Client: Which surface of the target does this nanobody cover? The target is a TetR/AcrR family transcriptional regulator C-terminal ligand-binding domain-containing protein from Actinomycetes.

Target sequence: MAAYRRLATTAPLPDTGTLRGDVLELLRGANRHWSSPLGAILRELLSAAGGATDFLAQLQDRSGEAAAAPWLTVLGRAVARGEVAPEALHPRVATVAVVLLRNEFVVRGVPTAPDDVLVEITDEVYLPLVRSRGTAPG

Starting nanobody: EVQLQASGGGLVQAGGSLRLSCAASRSILDFILMGWYRQAPGKQRELVASIVNDGTTFYPDSVKGRFAISRDNAENTVYLQMNSLKPEDTAVYYCNTRTFRGGSFWGQGTQVTVSS

Predicted structure:
């Protein structure tokens, strides 16, 4: 438990001035982490546990909360500056991009995700979802 | 399950100052975004200040340079310092928060009246 929580990243949050830029940088950071030797070990541990034990559920809950915080923070800044509606600020919405990236590693078994996949997740899924929340412009 | 208590409103002369407080029933470290809104009679509620959990603040042009949002994590309280008040700042002021778990919570309003 303690060792896994210490492996959860606390890297400085991106502040590129736009939501798109911040999300891409978060995805690139997550991609580097999951591509690293340590990330490969973590994936093997999660796979070996089968994903359904009380221990794994506790680990995922605590790790998931820490992993969601950067996504919620960058989205909160975008809301605060008026780039997106406050209704976008929901944990399921904020984390959809990293969930899709996780699928590349956990399900499809890639050693790293190509950058154009990160761009695709951002531009085709994340931004349309976030921008559709609340009242659409005109 | 977050309760917010706004206070500090009152009657003030134009050019004066007021400080509003928004006390939370739980740790404000659980909040992503905290904001102050105001609503004058017959008008829509409008944002006047916001603060993100990383300390970043935002203000619309109508109050920029006159209003300042801040927070005290130890007291679980968010503040709005209002300076150089104008009669058009007269409104009921509300605080709002959004939590990391997706909830949105509003405080009861506090009346600010600015006389000329």
């Amino acid at each position: 438990m303690a060792a896994y929580r210490r492996l959860a990243t606390t890297a400085p949050l991106p502040d590129t001035g736009t939501l798109r830029g911040d999300v891409l940088e978060l995805l690139r950071g997550a991609n580097r982490h999951w591509s690293s030797p340590l990330g490969a070990i973590l994936r093997e541990l999660l796979s070996a546990a089968g994903g359904a034990t009380d221990f794994l559920a506790q680990l995922q809950d605590r790790s998931g909360e820490a992993a969601a915080a950067p996504w919620l923070t960058v989205l909160g800044r975008a809301v605060a500056r008026g780039e997106v509606a406050p209704e976008a600020l929901h944990p399921r919405v904020a984390t959809v991009a990293v969930v899709l990236l996780r699928n590349e590693f956990v399900v499809r078994g890639v050693p790293t995700a190509p950058d154009d996949v990160l761009v695709e997740i951002t531009d085709e899924v994340y931004l349309p979802l976030v921008r559709s929340r609340g009242t659409a412009p005109g | 399950e977050v309760q917010l208590q706004a206070s500090g409103g009152g009657l003030v002369q134009a050019g004066g100052s007021l400080r509003l407080s928004c006390a939370a029933s739980r740790s404000i470290l659980d909040f992503i975004l905290m904001g102050w809104y105001r609503q004058a009679p017959g008008k829509q509620r409008e944002l006047v200040a916001s603060i993100v959990n990383d300390g970043t603040t935002f203000y619309p042009d109508s109050v920029k340079g006159r209003f300042a949002i801040s927070r005290d994590n130890a007291e679980n309280t968010v503040y709005l310092q209002m300076n150089s008040l104008k009669p058009e700042d007269t409104a009921v002021y509300y605080c709002n928060t959004r939590t990391f778990r997706g909830g949105s919570f509003w405080g009861q309003g506090t009346q600010v009246t600015v006389s000329s």

Consultant: It covers a largely helical patch, mainly from A69 to P91 of the target, where nonpolar L72, V79 and L89 lie alongside polar T73 and positively charged R77 and R81. Numbering is sequential along each chain, with no antibody scheme. The structures and the effects of each swap are all computed, not measured.

Client: The starting nanobody is our working design. N to L at position 53, in CDR2: good idea or bad idea for binding?

Consultant: Bad idea; predicted binding drops. The binder's N53 rests against the target's T73 and hydrogen-bonds to it. Leucine's side chain cannot make that bond, which may explain why the variant has no reliable placement.

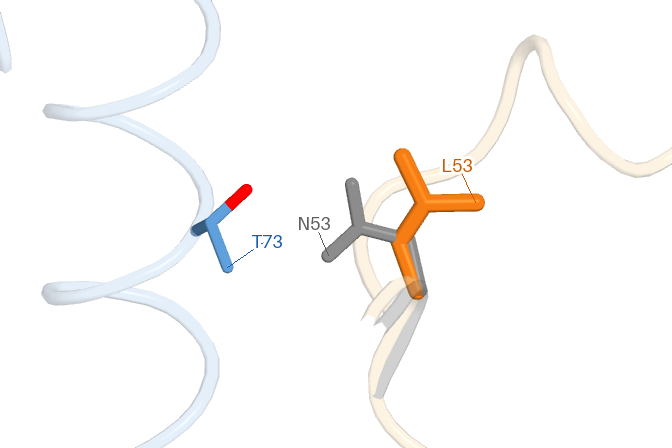
N to L at position 53, overlaid on the earlier pose, with the old side chain gray, the new one orange and target T73 blue. In every panel, a dashed line is a polar contact in that particular model; the discussion ignores those that don't recur across predictions.

Client: Tell me whether G to T at position 102, in CDR3, gains or loses affinity.

Consultant: It loses a great deal of predicted affinity. The glycine only grazes the target's L89, H90 and P91, and with threonine the pose becomes uncertain. The loop may need glycine's small size or backbone freedom.

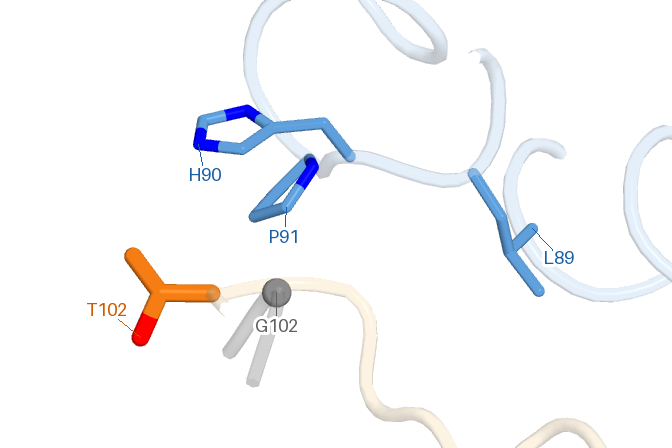
G to T at position 102, overlaid on the earlier pose beside target L89, H90 and P91.

Client: Determine whether binding rises after L to Y at position 33, in CDR1, with F to L at position 100, in CDR3.

Consultant: No, it is predicted to fall sharply. The binder's L33 sits against target V79, A80 and L89, and its F100 against target A69 and L72. No dependable pose emerges for the variant. Tyrosine may be too bulky, or leucine too small, but this step cannot separate them.

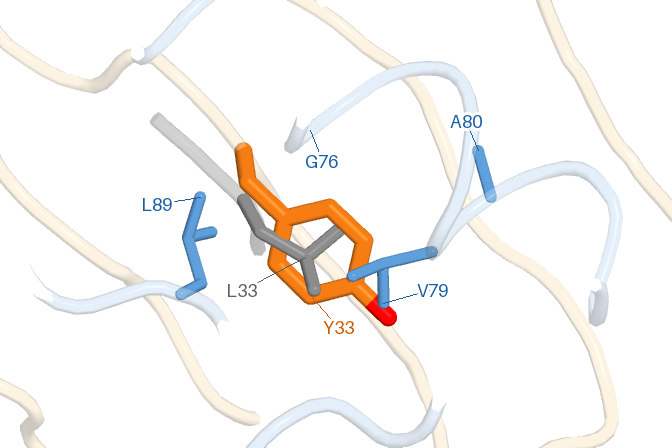
L to Y at position 33, with target G76, V79, A80 and L89.

Client: Could G to N at position 102 cost the binder some of its grip?

Consultant: Yes, the modelled grip loosens greatly. Glycine's light touch on target L89, H90 and P91 again gives way to an uncertain pose. Asparagine lacks threonine's branching next to the backbone, so that branching is unlikely to be the whole problem.

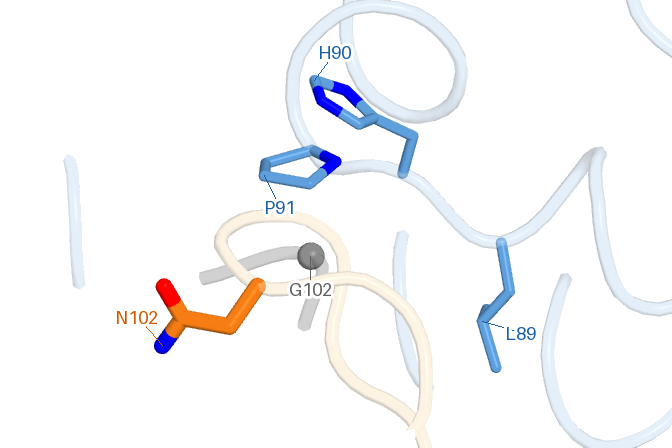
G to N at position 102, overlaid on the earlier pose beside target L89, H90 and P91.

Client: True or false: I to V at position 32, in CDR1, with F to E at position 100 makes a weaker binder.

Consultant: True, it is predicted to be far weaker. The binder's I32 contacts target L72 and L89, and its F100 shares L72. The variant cannot be placed with confidence. A charge on that nonpolar patch is a plausible cause, though neither swap is tested alone.

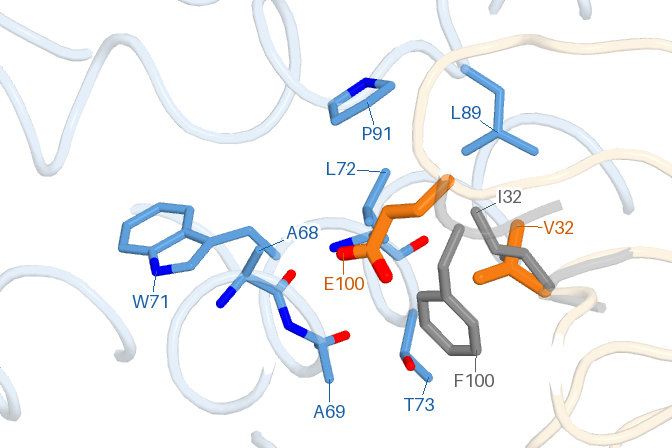
I to V at position 32 and F to E at position 100, overlaid on the earlier pose near target A69, L72 and L89.

Client: Claim: the variant with F to E at position 58, in CDR2, and the working design bind about equally. True or false?

Consultant: False; the variant is predicted to bind far better and becomes the working design. Glutamate lies against target A80 and R81, as phenylalanine does. Its negative charge probably suits this arginine-bearing stretch, although it shows no salt bridge of its own. Elsewhere, the binder's R98 gains one with target E87.

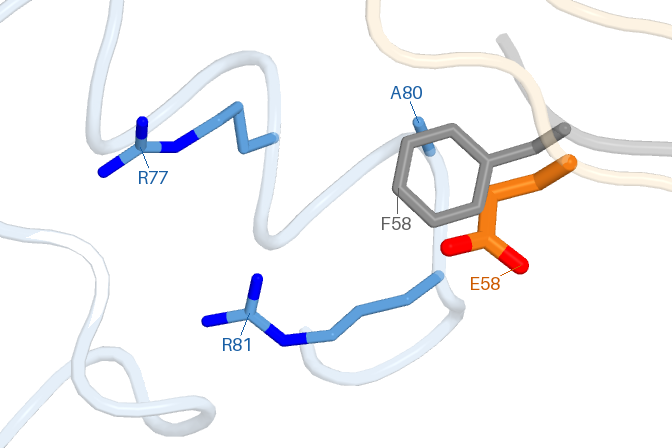
F to E at position 58, with target R77, A80 and R81.

Client: I to L at position 32: good idea or bad idea?

Consultant: Bad idea; computed binding drops. Both side chains meet target L72 and L89, so the contacts do not explain the loss. Leucine's different branching may fit less well.

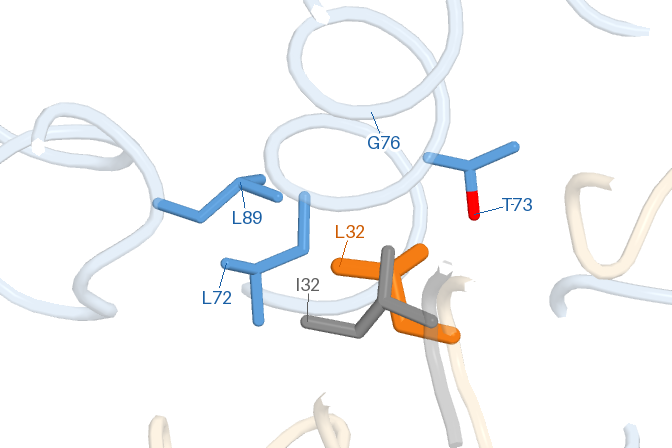
I to L at position 32, with target L72, T73, G76 and L89.

Client: Tell me whether D to I at position 54, in CDR2, gains or loses affinity.

Consultant: It loses heavily in the prediction. The binder's D54 leans on target T73 and R77 and forms a salt bridge with that arginine. Isoleucine cannot pair with the charge, a likely reason that no convincing pose remains.

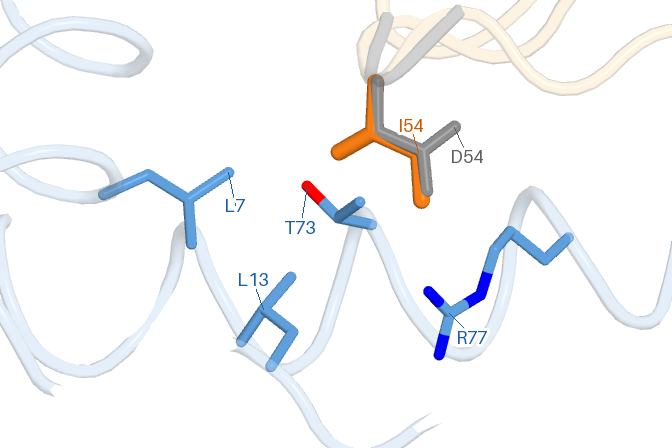
D to I at position 54, overlaid on the earlier pose near target T73 and R77.

Client: Determine whether binding rises after V to Q at position 52 and E to K at position 58, both in CDR2.

Consultant: No, predicted binding falls steeply. The valine nestles against target G76 and R77, and the glutamate against target A80 and R81, while the variant's placement is unreliable. Glutamine may be too long and polar, and lysine may repel the arginines; either could be responsible.

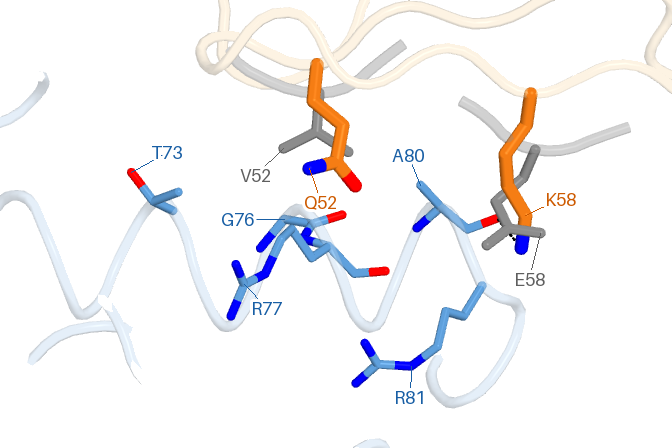
V to Q at position 52 and E to K at position 58, with target G76, R77, A80 and R81.

Client: Could I to G at position 32, with G to A at position 102, cost some grip?

Consultant: Yes, the expected grip is much looser, and the pose is in doubt. One swap removes the side chain that meets target L72 and L89, while the other adds a methyl group where glycine skims target L89 and P91. Both could hurt.

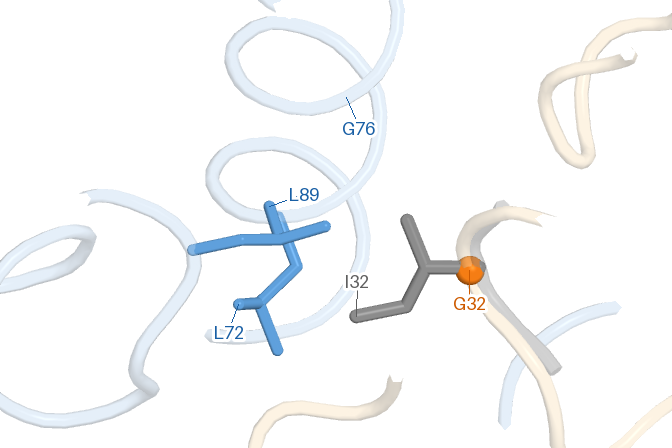
I to G at position 32, overlaid on the earlier pose near target L72, G76 and L89.

Client: True or false: N to D at position 53, with R to H at position 98 in CDR3, makes a weaker binder.

Consultant: False, it is predicted to be stronger, and both swaps join the working design. Aspartate keeps the contact and hydrogen bond with target T73, and its charge may suit nearby target R77. Histidine stays against target P86 and L89 but gives up arginine's hydrogen bond to the P86 backbone and its salt bridge with E87. Those bonds appear dispensable here, though neither swap can take sole credit.

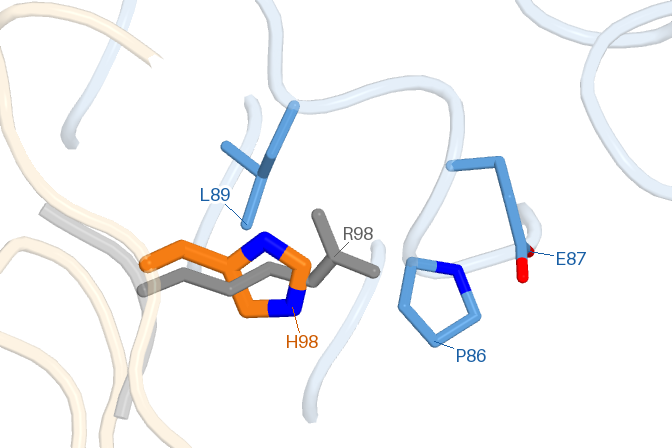
R to H at position 98, with target P86, E87 and L89.

Client: Claim: D to S at position 30, in CDR1, with E to F at position 58 leaves binding about equal. True or false?

Consultant: False; the variant is modelled to bind worse. Serine loses aspartate's faint contact with target M1 and A2. Phenylalanine still meets target A80 and R81, but the binder's H98 comes off target P86. The result fits the earlier preference for glutamate at position 58, although serine may contribute.

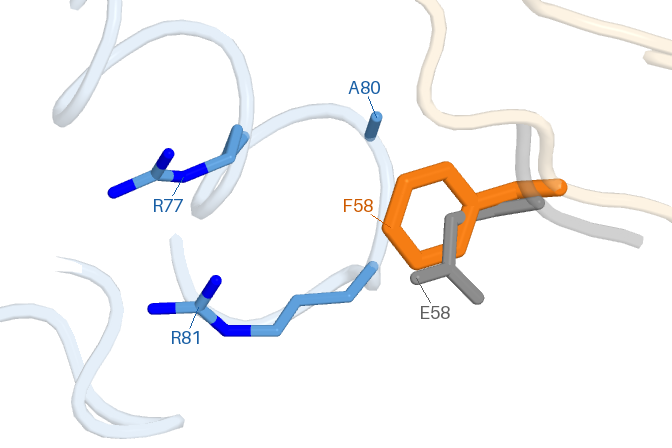
E to F at position 58, with target R77, A80 and R81.

Client: S to F at position 50, in CDR2, with G to R at position 102: good idea or bad idea?

Consultant: Neither, really. Predicted binding holds about steady, and the working design stays. Serine only brushes target A80, whereas phenylalanine presses on target T73, G76 and L89 in a different pose. Glycine skims target P91, and arginine finds no lasting contact. The new packing or pose may be why losing glycine is tolerated in this step.

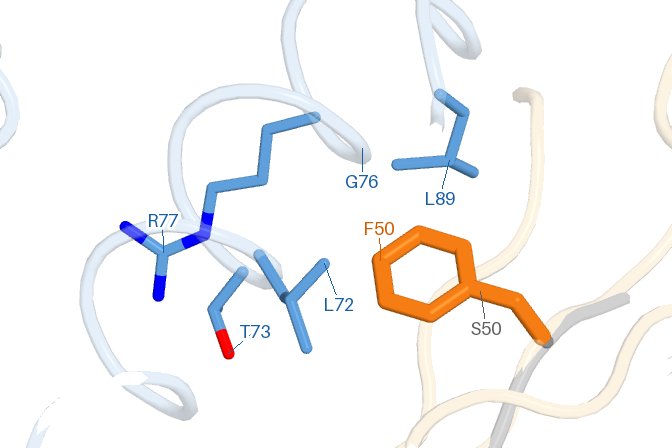
S to F at position 50, with the old binder overlaid on the new pose near target T73, G76 and L89.

Client: Tell me whether H to N at position 98, with F to L at position 100, gains or loses affinity.

Consultant: It loses much of its predicted affinity. Asparagine keeps histidine's contacts with target P86 and L89 and adds hydrogen bonds to their backbones. But where phenylalanine covers target A69 and L72, leucine scarcely reaches L72 and P91. The pose shifts, taking binder I32 off target L72 and binder V52 off target G76 and R77. Binder L33, Y37 and R45 pick up target A80, P86 and P137 respectively, yet these gains apparently cannot replace the central packing.

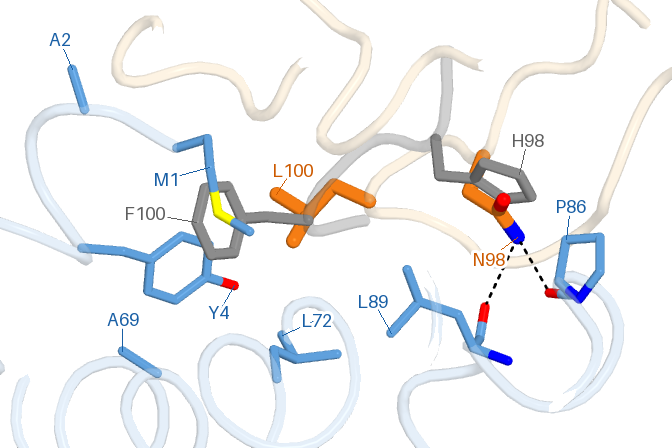
H to N at position 98 and F to L at position 100, with target A69, L72, P86 and L89.

Client: Determine whether binding rises after I to V at position 32, with G to R at position 103 in CDR3.

Consultant: Yes, predicted binding rises, and the working design takes both swaps. Valine keeps isoleucine's contacts with target L72 and L89, while neither residue at position 103 touches the target consistently. The contacts leave the gain unexplained. Still, valine's acceptance here points toward glutamate at position 100 as the trouble in their earlier pairing.

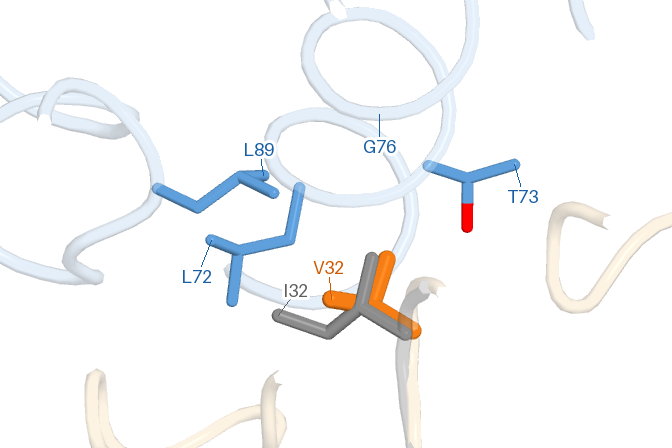
I to V at position 32, with target L72, T73, G76 and L89.

Client: Could H to F at position 98, with R to I at position 101 in CDR3, cost some grip?

Consultant: Yes, the computed grip loosens greatly. Phenylalanine meets target P86 and L89 just as histidine does. Arginine grazes target H90 and P91, and isoleucine only P91. Such small contact changes do not account for the loss, though both swaps remove polar groups that might matter.

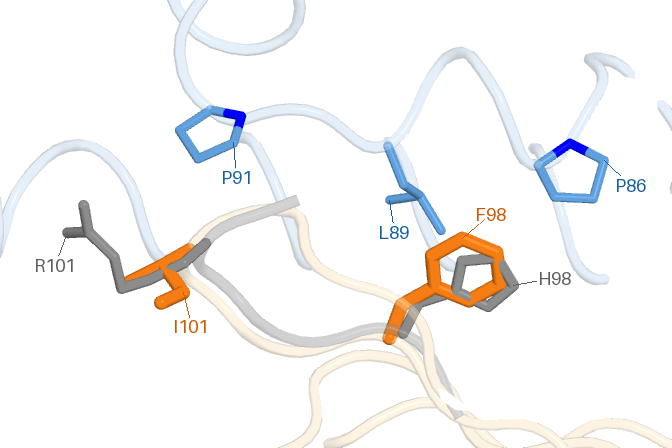
H to F at position 98 and R to I at position 101, with target P86, L89 and P91.

Client: Which design comes out best overall?

Consultant: The one carrying I to V at position 32, N to D at position 53, F to E at position 58, R to H at position 98 and G to R at position 103. It is predicted to bind far better than the start, with a confidently modelled interface.

Final sequence: EVQLQASGGGLVQAGGSLRLSCAASRSILDFVLMGWYRQAPGKQRELVASIVDDGTTEYPDSVKGRFAISRDNAENTVYLQMNSLKPEDTAVYYCNTHTFRGRSFWGQGTQVTVSS

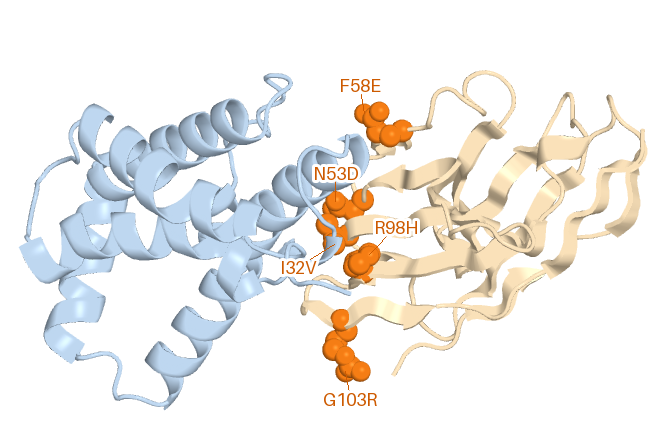
The whole final complex, with the target pale blue, the binder pale orange and side chains that differ from the start as orange spheres.

Client: So what does this target want from a binder?

Consultant: The predictions favor nonpolar packing beside an acidic CDR2. For the packing, that means valine or isoleucine at binder position 32 against target L72 and L89. It also means keeping binder L33 on target V79 and L89, binder V52 on target G76 and R77, and binder F100 on target A69 and L72, though that evidence comes from paired swaps.

In CDR2, they favor a hydrogen-bonding side chain at position 53 for target T73, aspartate at 54 for target R77, and glutamate at 58 beside target A80 and R81. In CDR3, histidine or arginine at 98 suits target P86 and L89, and glycine is safest at 102 in this pose.

They disfavor nonpolar replacements at binder positions 53, 54 and 58, leucine at 32, and threonine or asparagine at 102. More tentatively, they argue against glycine at 32, lysine at 58, asparagine or phenylalanine at 98, and giving up the aromatic ring at 100.